# Mutating a minibinder against ammonia monooxygenase

The target is ammonia monooxygenase, or possibly one domain of it: MRTLSKILRADDQNSQLSFMCPGCKQVHIIKHGDGSGPRWAWNGDVEKPTFAPSILVRGKTLTDKGNRDIEDWREAGCPKGDQPFESVARVCHSFVTHGQIQFLADSTHELAGQTVDLPEFTE

The starting minibinder: SKKGKMLSYAARKEVKMLRKMIKIYKRLAKLAAGLSKKLARKYERLVIRLEREIPAIIKLFTFEYEAVN

Backbone model:
Amino acid sequence: MRTLSKILRADDQNSQLSFMCPGCKQVHIIKHGDGSGPRWAWNGDVEKPTFAPSILVRGKTLTDKGNRDIEDWREAGCPKGDQPFESVARVCHSFVTHGQIQFLADSTHELAGQTVDLPEFTE
Amino acid sequence: SKKGKMLSYAARKEVKMLRKMIKIYKRLAKLAAGLSKKLARKYERLVIRLEREIPAIIKLFTFEYEAVN
């Protein structure tokens, strides 16, 4: 990935943008410009990005038990069969405006309903 | 509004690495077949393990994302 600022990165084709989500504690990737799939308008500001419209991300987070069970599964040689790695649903719904991220109340993490600065990438 | 699916950034890198390792161990299994059946079977079992990890990673770490007005 290519560094645009302390808080924003892009792919080599400059079609995907990446930032660290402090609610999910994971990198989020969005697409801008033309193409397939969902797209966001970007104000072009690398220091204080604004994306429109909102960003809704749905996924799963492994529980502590799920993380232990996947490690045990790997150590056992990835045996075929039942692989119930315990997880919970995760929702992250946000607006990114002027380099800040505002989480809507339907977010399932501890920053739901809060607005914070986008963090710097640590590496 | 359209929906998309995306493998997480970290999981993309892990899957790429696993696919490279599978290629290497398949070559090692072929080379070992002329020298030691035991060693060849060891490499073949490693390939099976790695091939099972990939779909598990994809299932667990694919996000659904959507631009919402």
């Amino acid at each position: 990935m290519r560094t645009l600022s302390k808080i924003l990165r892009a792919d080599d084709q400059n079609s995907q943008l990446s930032f660290m989500c402090p609610g999910c504690k994971q990198v989020h990737i969005i697409k801008h410009g033309d193409g397939s799939g969902p797209r966001w308008a970007w104000n072009g500001d690398v220091e204080k990005p604004t994306f429109a419209p909102s960003i809704l991300v749905r996924g799963k987070t492994l529980t502590d038990k799920g993380n232990r069970d996947i490690e045990d599964w790997r150590e056992a040689g990835c045996p075929k069969g039942d692989q119930p790695f315990e997880s919970v649903a995760r929702v992250c719904h946000s607006f990114v405006t002027h380099g800040q991220i505002q989480f809507l109340a339907d977010s399932t993490h501890e920053l739901a309903g809060q607005t914070v600065d986008l963090p710097e990438f640590t590496e | 509004s359209k929906k998309g699916k995306m493998l997480s950034y970290a999981a993309r890198k892990e899957v790429k690495m696993l696919r490279k390792m599978i290629k290497i161990y398949k070559r090692l299994a072929k080379l070992a077949a002329g020298l030691s059946k035991k060693l060849a079977r060891k490499y073949e079992r490693l390939v099976i393990r790695l091939e099972r990890e990939i779909p598990a990673i994809i299932k667990l770490f694919t996000f659904e994302y959507e631009a919402v007005n």

All structures and binding effects described here are computed predictions, and none has been tested in an experiment.

1. The first variant puts phenylalanine in place of Arg52, on the binder's second helix. The arginine lies against the target's Cys78 and Lys80 and hydrogen-bonds to the Cys78 backbone. Grafting this mutation onto the starting design leaves its predicted grip about the same, so the arginine stays. The ring keeps only the Lys80 contact, and new packing elsewhere may offset the loss.

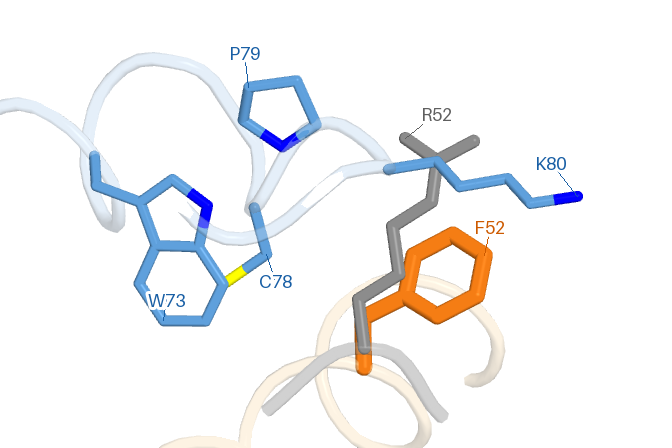
Phenylalanine (orange) in place of Arg52 (gray), with the target's Trp73, Cys78, Pro79 and Lys80 in blue. Only one of the repeated predictions is pictured each time, with dashes for its possible hydrogen bonds; the text counts only contacts that most of the models share.

2. Next comes proline in place of Glu66, on the binder's second strand, where the backbone hydrogen-bonds to that of the target's Leu56. The predicted effect is a far looser hold. No reliable bound structure emerges, but proline lacks an amide hydrogen and restricts the backbone, so it probably disrupts the pairing of binder and target strands.

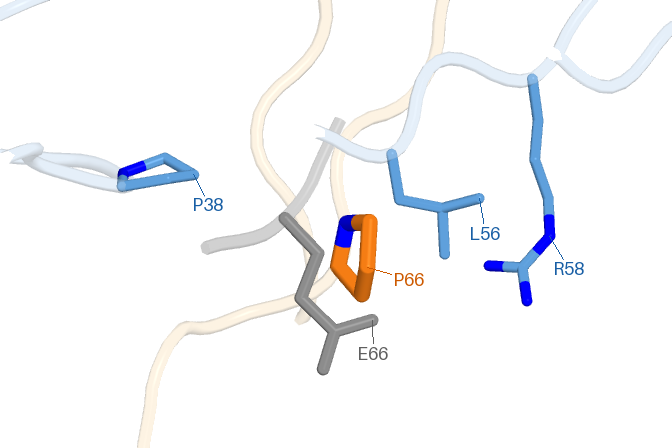
Proline in place of Glu66, with the target's Pro38, Leu56 and Arg58.

3. On the same strand, valine goes in place of Tyr65, which rests against the target's Pro38 and Trp40. This variant comes out about level in predicted affinity and is set aside. Valine loses Pro38 but still reaches Trp40, suggesting that a smaller hydrophobic side chain is enough here.

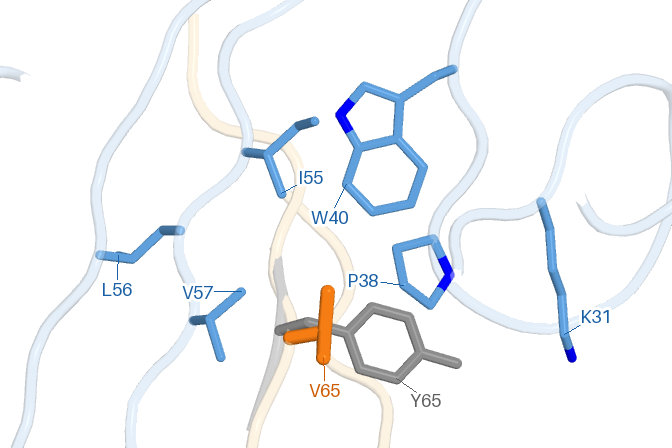
Valine in place of Tyr65, with target residues including Pro38, Trp40 and Val57.

4. Further along, serine goes in place of Ala67, whose methyl group sits against the target's Trp40 and Pro53. In this variant, the modeled hold is essentially unchanged, and alanine stays. Serine touches the same residues, and its hydroxyl appears to add little.

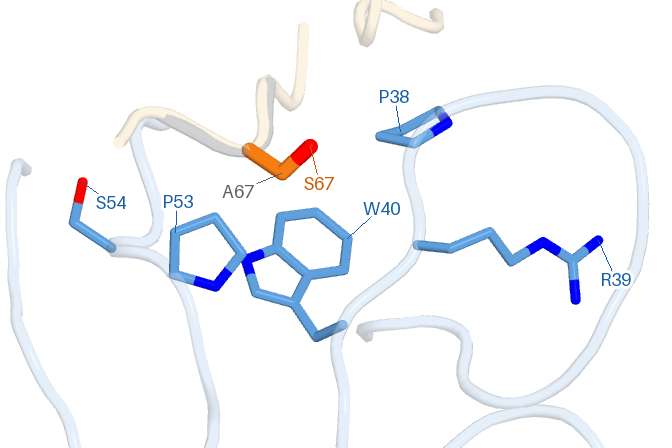
Serine in place of Ala67, with target residues including Trp40 and Pro53.

5. Another variant puts aspartate in place of Ala67, again beside the target's Trp40 and Pro53. Adding this mutation improves the predicted grip, making this the best design so far. Aspartate keeps alanine's contacts, reaches the target's Pro38 and hydrogen-bonds to the backbone of its Arg39. The carboxylate probably has the right length and chemistry to accept a bond from this loop.

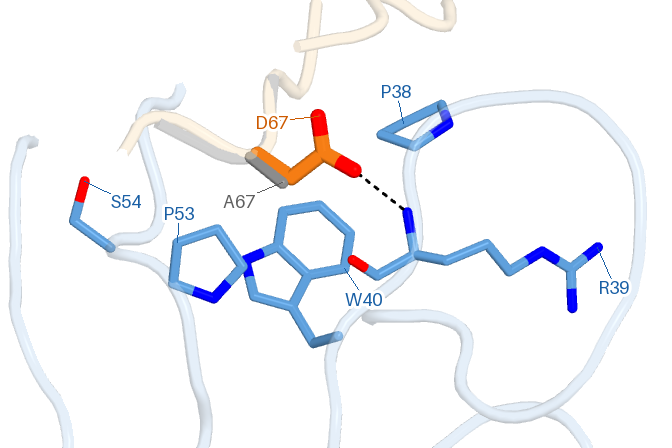
Aspartate in place of Ala67, with the target's Pro38, Arg39, Trp40 and Pro53.

6. With Asp67 carried forward, phenylalanine goes in place of Glu64. This binder strand residue makes both a backbone hydrogen bond and a salt bridge with the target's Arg58. The computed effect is a looser hold. The backbone bond survives and the salt bridge goes, although that loss need not be the cause. A bulky, rigid ring may simply sit poorly here.

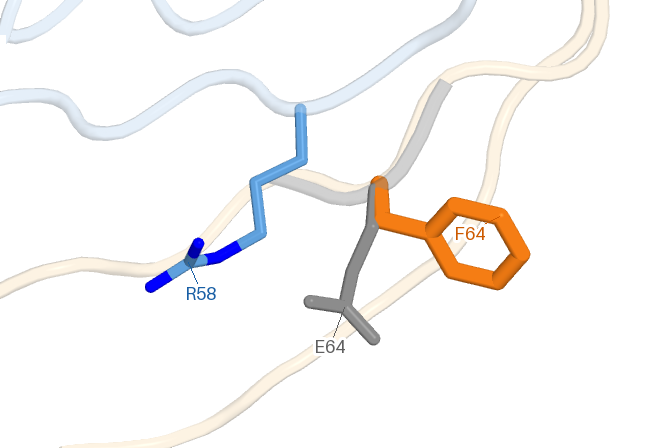
Phenylalanine in place of Glu64, with the target's Arg58.

7. Next door, histidine goes in place of Phe63, which contacts the target's Gln26, Val57 and Gly59 in the best design so far. Predicted affinity is roughly at parity, so phenylalanine remains. Histidine retains only Val57, which suggests that the other contacts contribute little.

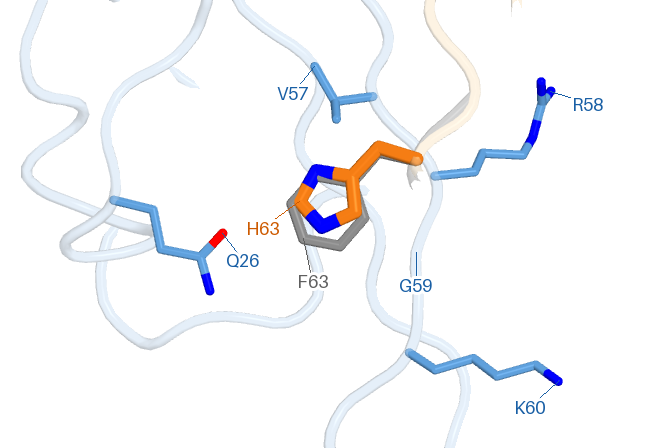
Histidine in place of Phe63, with target residues including Gln26, Val57 and Gly59.

8. This variant has methionine in place of Glu64, the binder's backbone and salt-bridge partner for the target's Arg58. Here the predicted hold is about the same, and glutamate is kept. Like phenylalanine, methionine preserves the backbone bond and gives up the salt bridge. The charge pair therefore looks dispensable, and a flexible chain may be easier to accommodate than a ring.

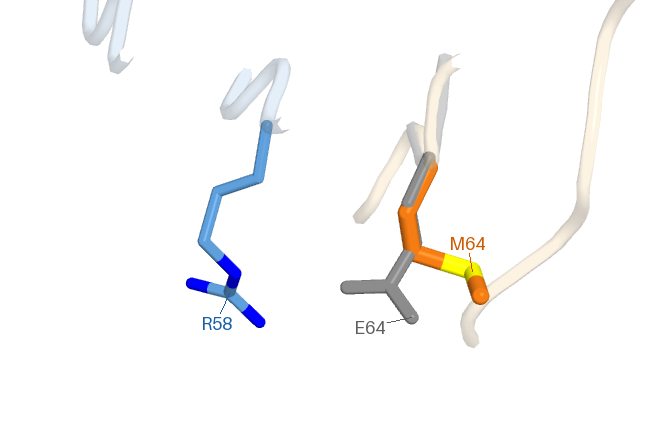
Methionine in place of Glu64, with the target's Arg58.

9. Now phenylalanine goes in place of Asp67, which nestles among the target's Pro38, Trp40 and Pro53 and bonds to its Arg39 backbone. Grafting this onto the best design so far greatly loosens the predicted grip. The ring touches all these residues and new contacts appear elsewhere, but the hydrogen bond is gone. That loss, perhaps with crowding against the loops, is the likely cost.

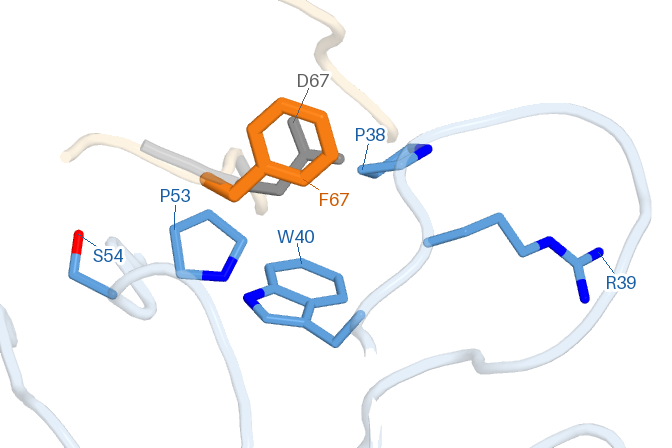
Phenylalanine in place of Asp67, with the target's Pro38, Arg39, Trp40 and Pro53.

10. The next mutation is proline in place of Glu64, which engages the target's Arg58 through both backbone and side chain. The expected result is a much looser hold. The complex cannot be modeled with confidence, so there are no contacts to inspect. As at binder position 66, proline probably breaks the strand pairing.

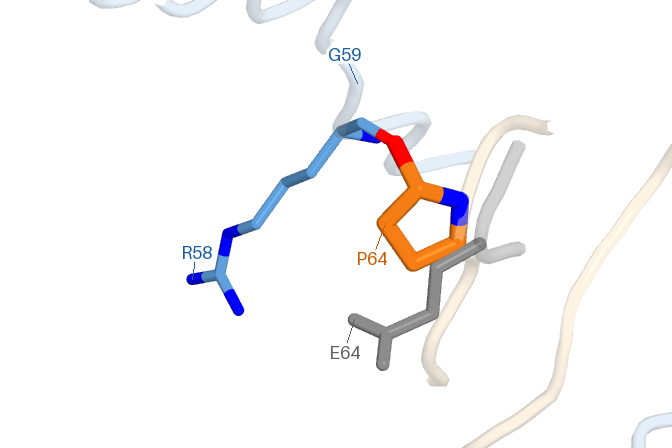
Proline in place of Glu64, with the target's Arg58 and Gly59.

11. Back on the binder's second helix, phenylalanine goes in place of Ala56, which touches the target's Trp73. The variant shows no clear gain or loss in predicted affinity, so alanine stays. The ring meets the target's Ile70 and Phe85 instead of Trp73, apparently an even trade.

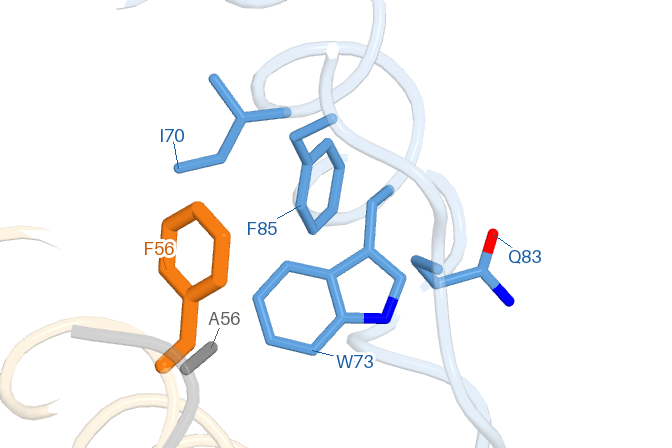
Phenylalanine in place of Ala56, with the target's Ile70, Trp73, Gln83 and Phe85.

12. On the same helix, aspartate goes in place of Leu50, which has no consistent contact with the target. In this variant, the predicted hold is stronger, and Asp50 joins Asp67 in the best design so far. The aspartate has no consistent partner in this model either, so direct contacts do not explain the gain. Attraction to the target's nearby, positively charged Arg74 is one possibility.

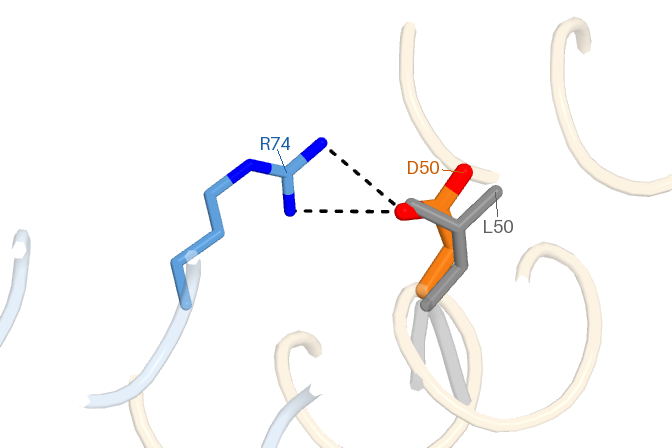
Aspartate in place of Leu50, with the target's Arg74.

13. On the binder's first strand, glutamate goes in place of Lys2, which lies along the target's Gly37 and Pro38. Introducing this charge reversal leaves the modeled grip much as it is, and lysine is retained. Glutamate keeps those contacts and adds a hydrogen bond to the Gly37 backbone, which may do little more than replace a bond to water.

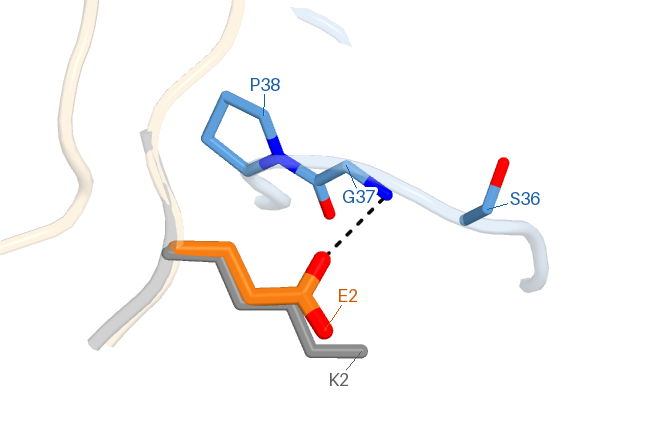
Glutamate in place of Lys2, with the target's Ser36, Gly37 and Pro38.

14. Next is tyrosine in place of Glu53, on the binder's second helix. The glutamate leans on the target's Trp73 and Arg74 and forms a salt bridge with the latter. The predicted effect is a tighter hold, and Tyr53 is carried forward. Tyrosine gives up the salt bridge but still touches both residues, and it also reaches the target's Ile70 and Cys78. Broader packing on this largely nonpolar patch probably outweighs the lost charge pair.

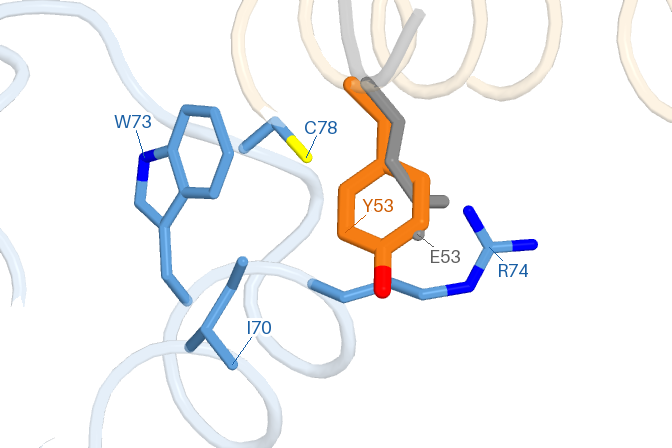
Tyrosine in place of Glu53, with the target's Ile70, Trp73, Arg74 and Cys78.

15. One helical turn away, tryptophan goes in place of Ala56, which still rests on the target's Trp73. This variant loses predicted affinity and is dropped. Tryptophan keeps Trp73 and adds the target's Ile70 and Phe85, so the contacts alone do not account for the loss. It is larger than the phenylalanine tolerated earlier and may fit awkwardly, especially with the binder's Tyr53 now on the same patch.

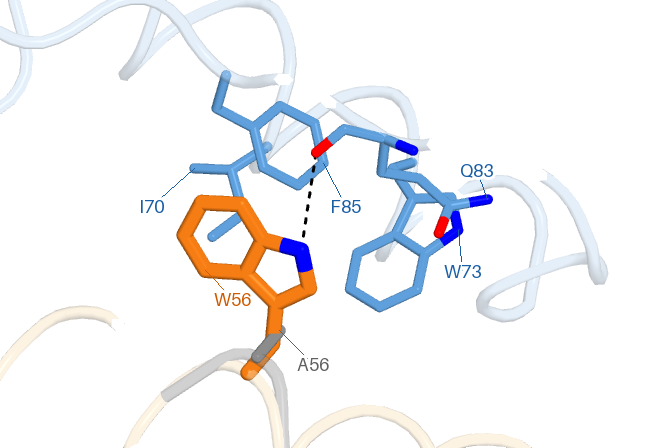
Tryptophan in place of Ala56, with the target's Ile70, Trp73, Gln83 and Phe85.

16. On the binder's first strand, leucine goes in place of Met6, which touches the target's Ile29. In this variant, the computed hold is about the same, so methionine stays. Leucine makes the same contact, suggesting that either hydrophobic side chain serves.

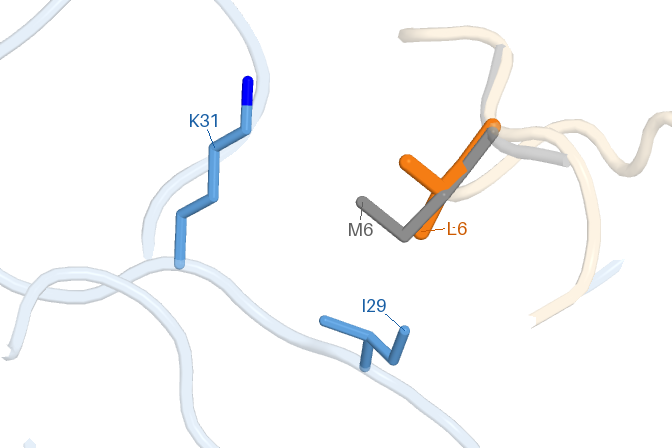
Leucine in place of Met6, with the target's Ile29 and Lys31.

The best design overall is: SKKGKMLSYAARKEVKMLRKMIKIYKRLAKLAAGLSKKLARKYERLVIRDERYIPAIIKLFTFEYEDVN

It carries aspartate in place of Leu50, tyrosine in place of Glu53 and aspartate in place of Ala67. It is predicted to bind far better than the starting design, and its interface is modeled with confidence. In this model, the binder's Asp50 forms a salt bridge with the target's Arg74, which supports an electrostatic reading of its earlier benefit.

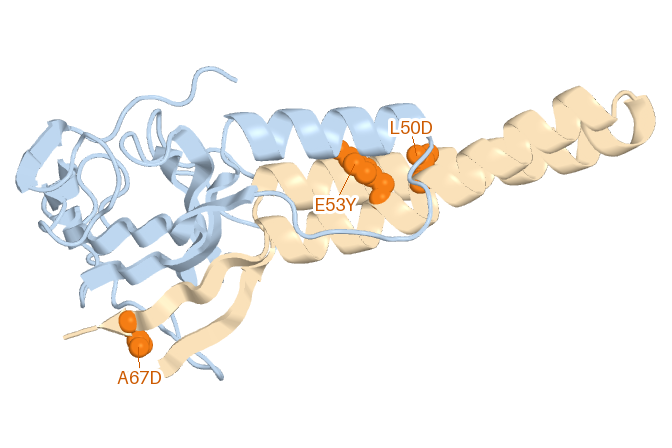
The final complex, with the target in pale blue, the binder in pale orange and the mutated side chains as orange spheres.

So what does this target want from a binder? The predictions favor, first, a strand whose backbone at positions 64, 66 and 68 pairs with the target's Arg58, Leu56 and Ser54. Along that strand, binder position 67 does best with aspartate, which bonds to the backbone of the target's Arg39. Binder position 64 accepts flexible glutamate or methionine, 63 accepts phenylalanine or histidine, and 65 accepts tyrosine or valine.

They also favor a helix with tyrosine at binder position 53, covering the target's Ile70, Trp73, Arg74 and Cys78, and an acidic residue at binder position 50 near that arginine. Alanine is enough at binder position 56. The binder residues to avoid are proline in the paired strand, phenylalanine at 64 or especially 67, and tryptophan at 56 alongside Tyr53. A larger side chain can touch more of this target and still lower the predicted affinity.